Designing a nanobody against an AlpA family transcriptional regulator

The target was an AlpA family transcriptional regulator from Nitrosomonadales, possibly a single domain of the full protein. Its sequence was: MQSNLLQSVPAHGQQHQVIDYLITRKTVEKLSGLSRATIYRLIKAGKFPRPLSIGSGAVRWRQSDVVAWQQSLSATV

The binder was a 115-residue nanobody that started as: QLQLVESGGGLVQAGGSMRLSCAASRNIEDYLMGWHRQAPGKQRELVAKIAGTKTDYADSVKGRFTISRDNTKNTVYLQMNSLKVEDTAVYYCAAFDLLTLETYWGQGTQVTVSS

Predicted complex (target, then binder):
């Protein structure tokens, strides 16, 4: 049974199921604005999300982790 | 440890432009740099910030103000266009060390916008 109003309801069950992209270091640099050197210095200091290993020496970041890091930055207050 | 010195403030007519500079005493690559302002009787508020090449602005200044940095000169700039009387404030440069989480402030520079 189908209702016109239910087809326009905003609360789809997929609002909380977001596909989390695995992004390269180059994309992390572009999204964050940080250089490679700064990214790895921050990782070493525990101040930036660590990458995930995907085998063969390749690493990726969860896009959501990088975005959360950006949003967690304190203002320069 | 880190010292910040603002310059470029002064008196400007509404509708005019002004550029502020903030010279840092050392390399600023690993800092989130920002400009804050404090009008008389008000709390200090964020105006603009930059980390690496990524910028962000308060809604009240979007489209009028531009933050930029020159790492070779250890300097951050605030280009202020279409100035309004409500932009009158002391402007402070701030640096947030992304590694240590310490914050450093300059002494401020006065910007006065006359109608």
């Amino acid at each position: 049974m189908q209702s016109n109003l239910l087809q326009s309801v905003p609360a789809h069950g997929q609002q909380h199921q977001v596909i989390d992209y695995l992004i390269t270091r180059k994309t992390v640099e572009k999204l964050s604005g940080l250089s490679r050197a700064t990214i790895y210095r921050l990782i070493k200091a525990g101040k930036f999300p660590r990458p995930l290993s995907i085998g063969s020496g390749a690493v990726r970041w969860r896009q959501s982790d990088v975005v959360a890091w950006q949003q967690s930055l304190s203002a320069t207050v | 440890q880190l010292q910040l010195v603002e310059s470029g403030g002064g008196l400007v007519q509404a509708g005019g432009s002004m550029r502020l500079s903030c010279a840092a005493s050392r390399n600023i690559e690993d800092y989130l740099m920002g400009w804050h302002r404090q009008a008389p009787g008000k709390q200090r508020e964020l105006v603009a910030k930059i980390a690496g090449t990524k910028t962000d602005y308060a809604d009240s200044v979007k489209g009028r103000f531009t933050i930029s940095r020159d790492n070779t000169k250890n300097t951050v700039y605030l280009q202020m266009n279409s100035l309004k009387v409500e932009d009158t404030a002391v402007y402070y440069c701030a640096a947030f060390d992304l590694l240590t989480l310490e914050t450093y402030w300059g002494q401020g520079t006065q910007v006065t916008v006359s109608s």

All structures and outcomes here came from computational prediction, and none was confirmed by experiment. Residues are numbered sequentially along each chain, without an antibody numbering scheme.

The site on the target included a stretch from L31 to S35, a helix carrying T38, R41 and L42, another carrying W69 and L73, and a tail ending in T76 and V77. At the start, the binder's CDR1 residues E29 and D30 formed salt bridges with target R41, while T53 in CDR2 made a backbone hydrogen bond with target G33. Binder L32, L98 and L99 lay against the helices, and binder H36 and F96 met the tail.

The first candidate carried A51Q in CDR2. Following this replacement, predicted binding to the target was sharply reduced. The alanine had only grazed target S32, G33 and L34, and with glutamine the binder could not be placed reliably. A polar amide may have been a poor match for the greasy surface around target L34. The starting design remained the parent sequence.

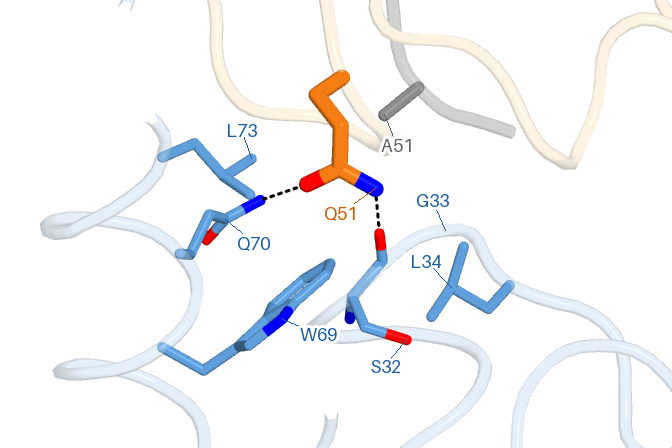
Binder A51Q is shown near target S32, G33, L34 and W69, with the old side chain gray, the new one orange and target residues blue. The close-ups each come from a single predicted structure, whose polar contacts are dashed; the description keeps to bonds found in a majority of the models.

The A51L replacement enhanced predicted affinity for the target. Where alanine had made only glancing contact, leucine settled against target L34 and W69. Its branched hydrocarbon side chain probably covered a hydrophobic patch that alanine was too short to reach, without the cost of burying a polar group. This candidate became the parent sequence.

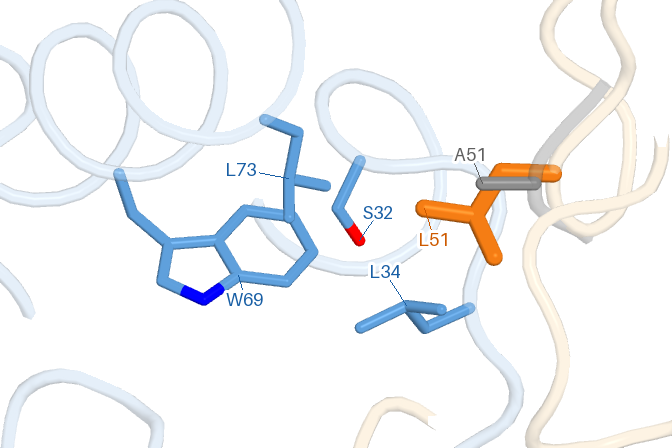
Binder A51L is shown with target S32, L34, W69 and L73.

A candidate combining K54S in CDR2 and L98V in CDR3 was compared with the parent sequence, and its modelled binding was judged far worse. Binder K54 had rested against target S32, and L98 against target L42 and L73. No dependable arrangement of the complex emerged afterward. Both side chains became shorter and may have lost their reach, but their effects could not be separated. Neither was kept.

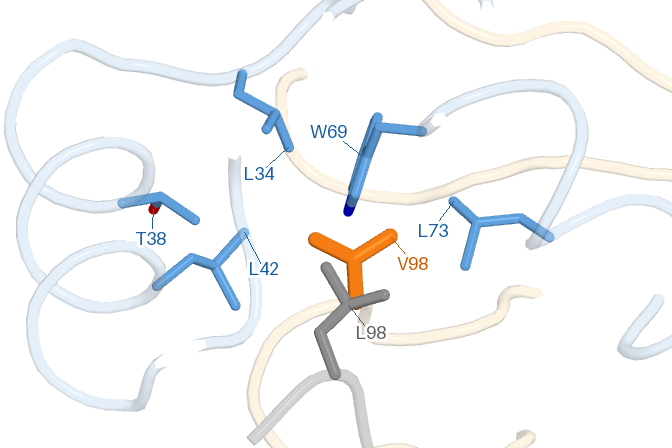
Binder L98V is shown with target L34, L42, W69 and L73.

What D30Q and L51Y did together, basically, was greatly reduce predicted binding. Binder D30 had held a hydrogen bond to target T38 and a salt bridge to R41, while L51 lay against target L34 and W69. The candidate had no well-defined position on the target and was dropped. Losing the negative charge, crowding the patch with a rigid ring, or both could have been responsible.

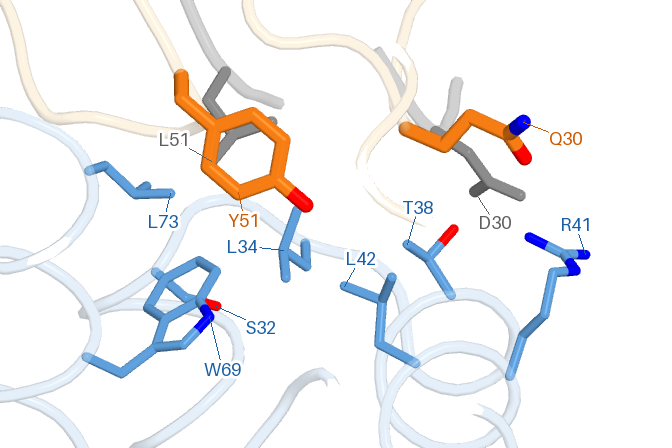
Binder L51Y and D30Q are shown with target L34, T38, R41 and W69.

From what the model said, D30N with L99Y likely diminished binding by a wide margin. In the parent sequence, D30 engaged target T38 and R41, and L99 touched target L42, but this candidate's placement was too uncertain to read contacts from. Asparagine has roughly aspartate's shape without its charge, so the salt bridge may have mattered, although the bulkier tyrosine could also explain the result. The pair was discarded.

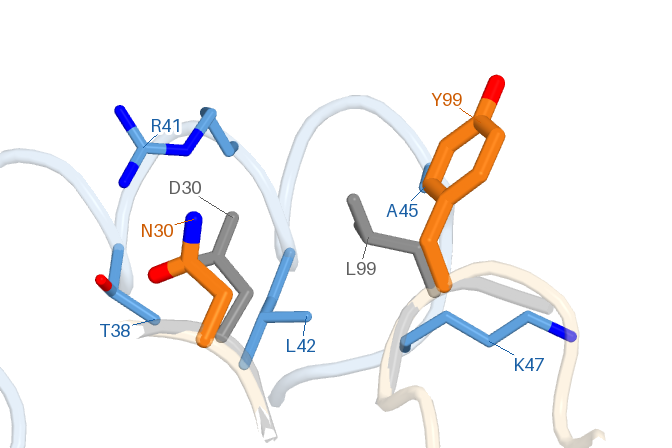
Binder L99Y and D30N are laid onto the earlier design's pose beside target T38, R41 and L42.

Following F96H and T103N, both in CDR3, computed binding to the target was enhanced. Binder F96 had leaned on target T76, whereas histidine met V77. Binder T103 had lacked a consistent partner, and asparagine also reached V77, while binder L32 gave up its close contact with that residue. Gathering CDR3 around the end of the target chain may have helped, though neither replacement could be credited alone. Both entered the parent sequence.

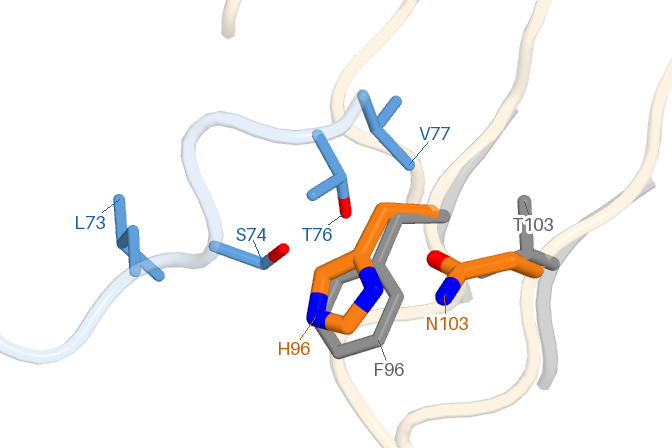
Binder F96H and T103N are shown with target L73, S74, T76 and V77.

The A94K replacement, at the base of CDR3, reduced predicted affinity for the target. Alanine had brushed target V77, and the much longer lysine only brushed T76 and V77. Meanwhile, binder N103 lost its packing against V77. A charged group seemed poorly suited to this spot beside a nonpolar valine side chain, and alanine stayed.

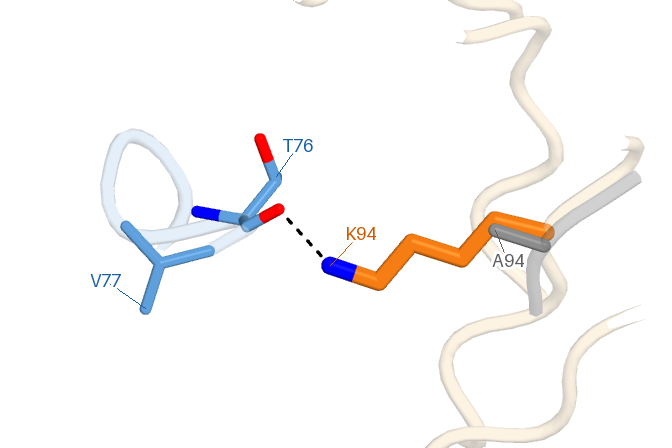
Binder A94K is shown with target T76 and V77.

The candidate with A94Y and L98I was weighed against the parent sequence, and its predicted binding was judged far worse. Tyrosine made fuller contact with target V77 than alanine had, but binder N103 again lost its hold there. Isoleucine at position 98 still met target L42, as leucine had. A disturbed fit at the tail or the altered branching at 98 might have contributed, and neither replacement was carried forward.

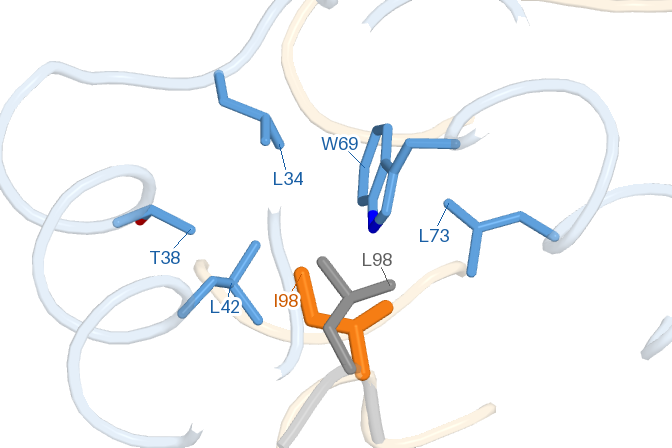
Binder L98I is shown with target L34, L42, W69 and L73.

What A94F did, basically, was leave predicted binding about as it was. Phenylalanine, like alanine, only skimmed target V77. Position 94 apparently had room for a large nonpolar ring but gained nothing from it, so bulk alone was an unlikely explanation for the lysine result. The parent sequence kept alanine.

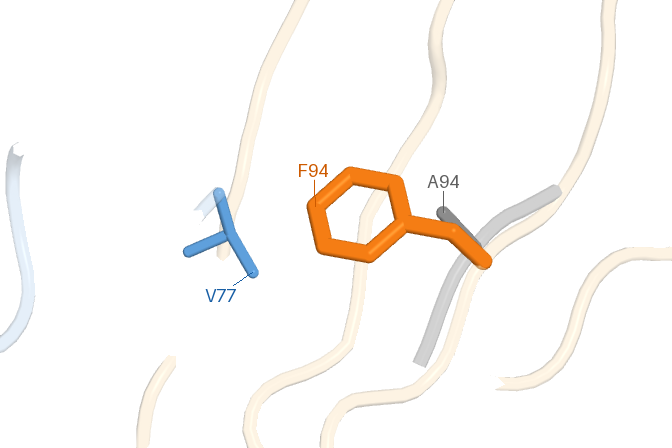
Binder A94F is shown with target V77.

According to the model, N103Q likely diminished binding severely. Asparagine had sat snugly against target V77, whereas glutamine made only marginal contact. The two share an amide group and differ by a single methylene, which suggested that the fit at the tail depended on side-chain length. N103 was retained.

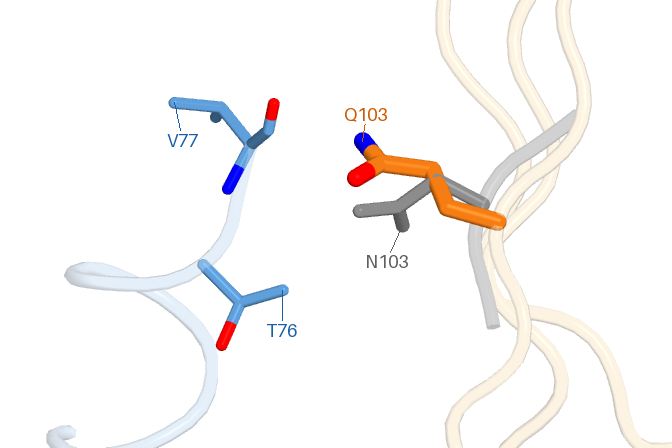
Binder N103Q is shown with target T76 and V77.

Following L32V in CDR1 and L98I in CDR3, predicted binding to the target was reduced. Position 32 grazed target V77 before and after, and position 98 stayed against target L42, so the contacts did not explain the decline. Both candidates containing L98I had now fared poorly, but each had carried a second replacement. The parent sequence was unchanged.

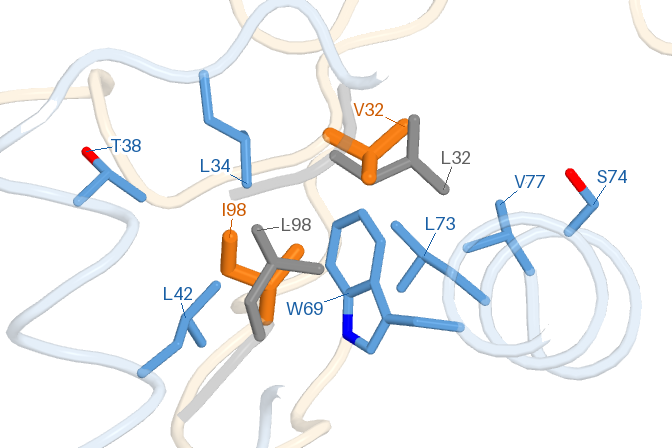
Binder L98I and L32V are shown with target L42, W69, L73 and V77.

The K49L replacement in CDR2 greatly reduced predicted affinity for the target. Lysine had made just a faint contact with target V77, yet with leucine the model could not settle on a bound arrangement. So light a contact did not account for the loss. The lysine's charge may have complemented the target's terminal carboxylate, but that was only a guess. K49 stayed.

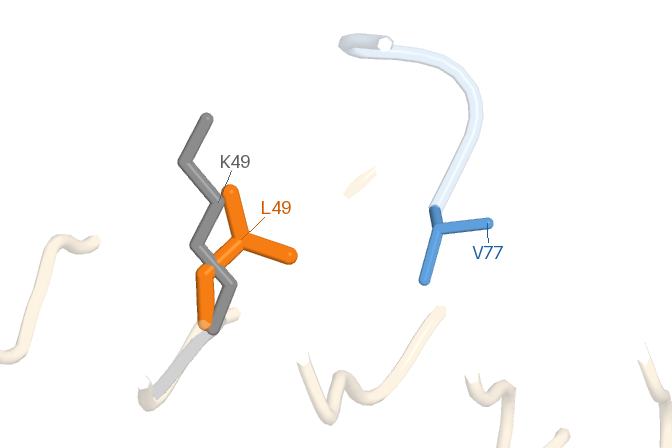
Binder K49L is laid onto the earlier design's pose beside target V77.

A candidate carrying K54E and L98Y was compared with the parent sequence, and its computed binding was judged far worse. Binder K54 had lain against target G33 and L98 against target L42, and no trustworthy placement remained afterward. Reversing the charge at 54 or forcing a larger ring against the helices could each have upset the interface. Both replacements were left behind.

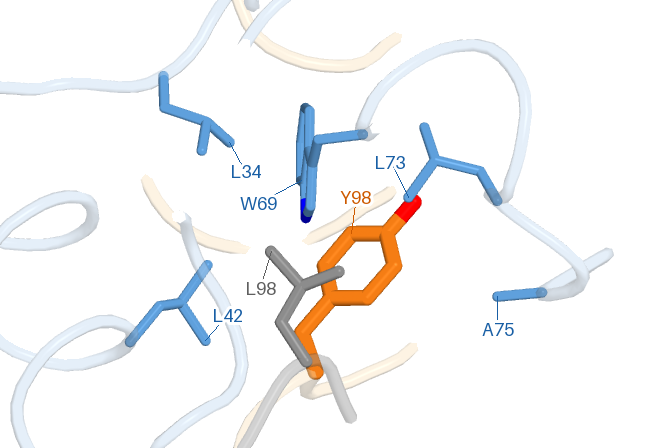
Binder L98Y is shown with target L34, L42, W69 and L73.

What E29I in CDR1 and T55P in CDR2 did, basically, was boost predicted binding. Glutamate had formed hydrogen bonds to target S35 and T38 and a salt bridge with R41, while isoleucine merely brushed T38 and R41. Position 55 had no stable target contact as either threonine or proline.

The gains appeared elsewhere: binder L32 and L51 both packed against target L73, and binder K54 formed a hydrogen bond to the backbone of target L31. Proline may have stiffened CDR2 in a useful shape, or releasing the glutamate may have let the binder sit closer to the hydrophobic surface. Neither replacement was tried alone, and both joined the parent sequence.

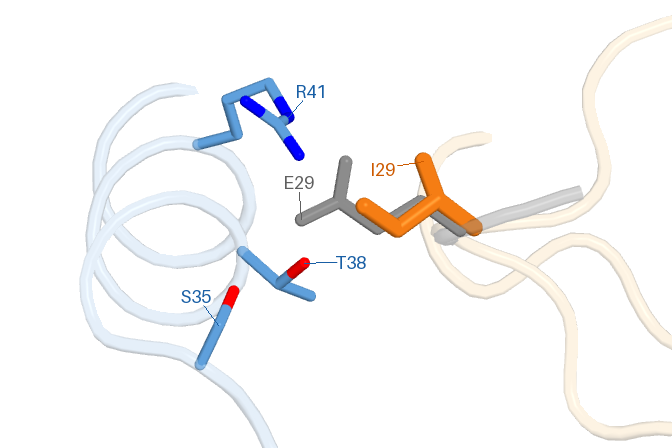
Binder E29I is shown with target S35, T38 and R41.

From what the model said, A94E likely diminished binding. In the new parent sequence, alanine sat directly against target V77. Glutamate lost that contact and only skimmed target A75 and T76. Taken with the lysine result, this suggested that a charge of either sign was unwelcome here, and alanine was kept.

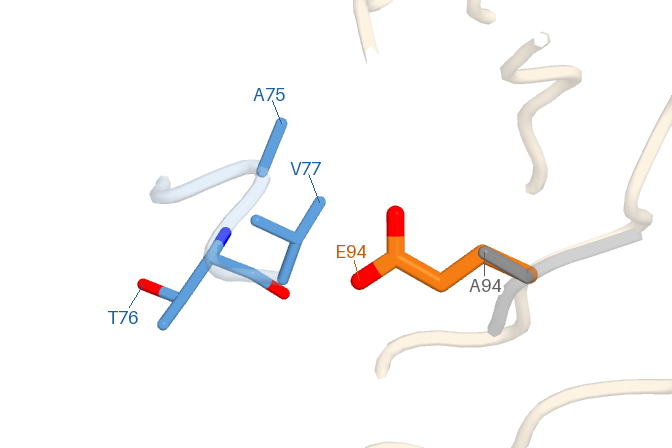
Binder A94E is shown with target A75, T76 and V77.

Following D30Q in CDR1 and L101W in CDR3, predicted binding to the target was strongly reduced. Glutamine lay against target R41 and formed a hydrogen bond with it, but aspartate's salt bridge and its hydrogen bond to T38 were gone. Binder L101 had rested on target K47, whereas tryptophan met target S72, L73 and T76. The new contacts apparently did not compensate for those lost, although either replacement could have driven the result. Neither was adopted.

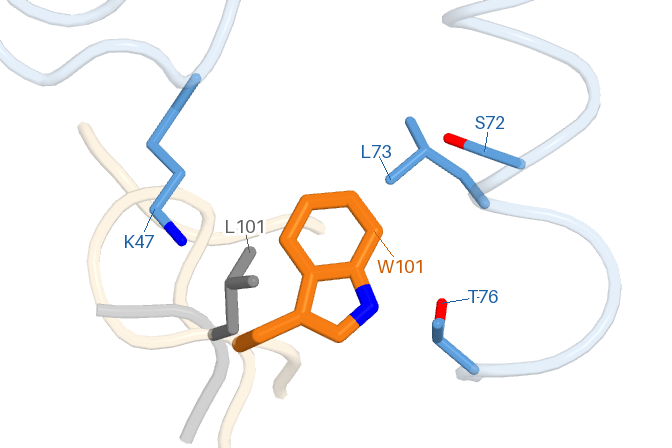
Binder L101W is shown with target K47, S72, L73 and T76.

The best design overall carried E29I, A51L, T55P, F96H and T103N. Its interface was confidently modelled, and it was predicted to bind far better than the starting nanobody. Its sequence was: QLQLVESGGGLVQAGGSMRLSCAASRNIIDYLMGWHRQAPGKQRELVAKILGTKPDYADSVKGRFTISRDNTKNTVYLQMNSLKVEDTAVYYCAAHDLLTLENYWGQGTQVTVSS

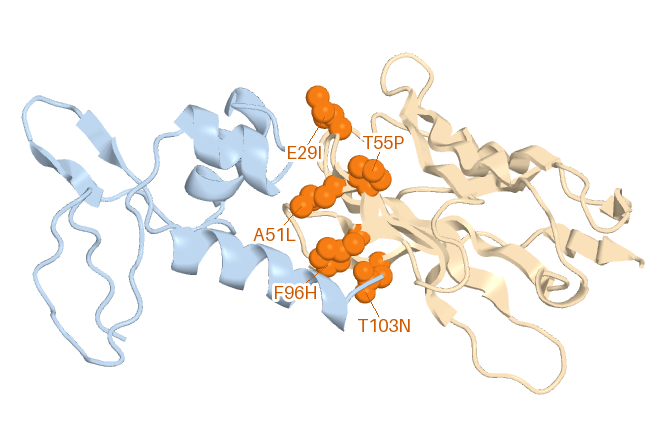
The final complex is shown with the target pale blue, the binder pale orange and the side chains that differ from the start as orange spheres.

For this target, the predictions favored leucines over the hydrophobic surface. Binder L51 covered target L34, W69 and L73, and was the only improvement isolated by a single replacement. Binder L98 met target L42, W69 and L73, flanked by binder L32 on target L73, L99 on target R41 and L42, and L101 on target K47. Every candidate that altered L98 fell behind, though always with a second replacement present.

Among polar contacts, the predictions favored keeping aspartate at binder position 30, facing target T38 and R41, again on evidence from paired replacements. The neighboring acid at 29 could be given up, at least alongside proline at 55. Binder T53 and K54 supplied hydrogen bonds to the target backbone at G33 and L31, respectively. At the tail, binder H36, A94, H96, N103 and W105 gathered around target V77.

The choices the predictions disfavored most clearly were glutamine at binder position 51, a charge at 94, the longer amide at 103 and leucine in place of K49. Added aromatic bulk never came with a predicted gain. The favored binder combined medium-sized aliphatic side chains on the helices, an acid facing target R41 and a close fit around the target's terminal valine.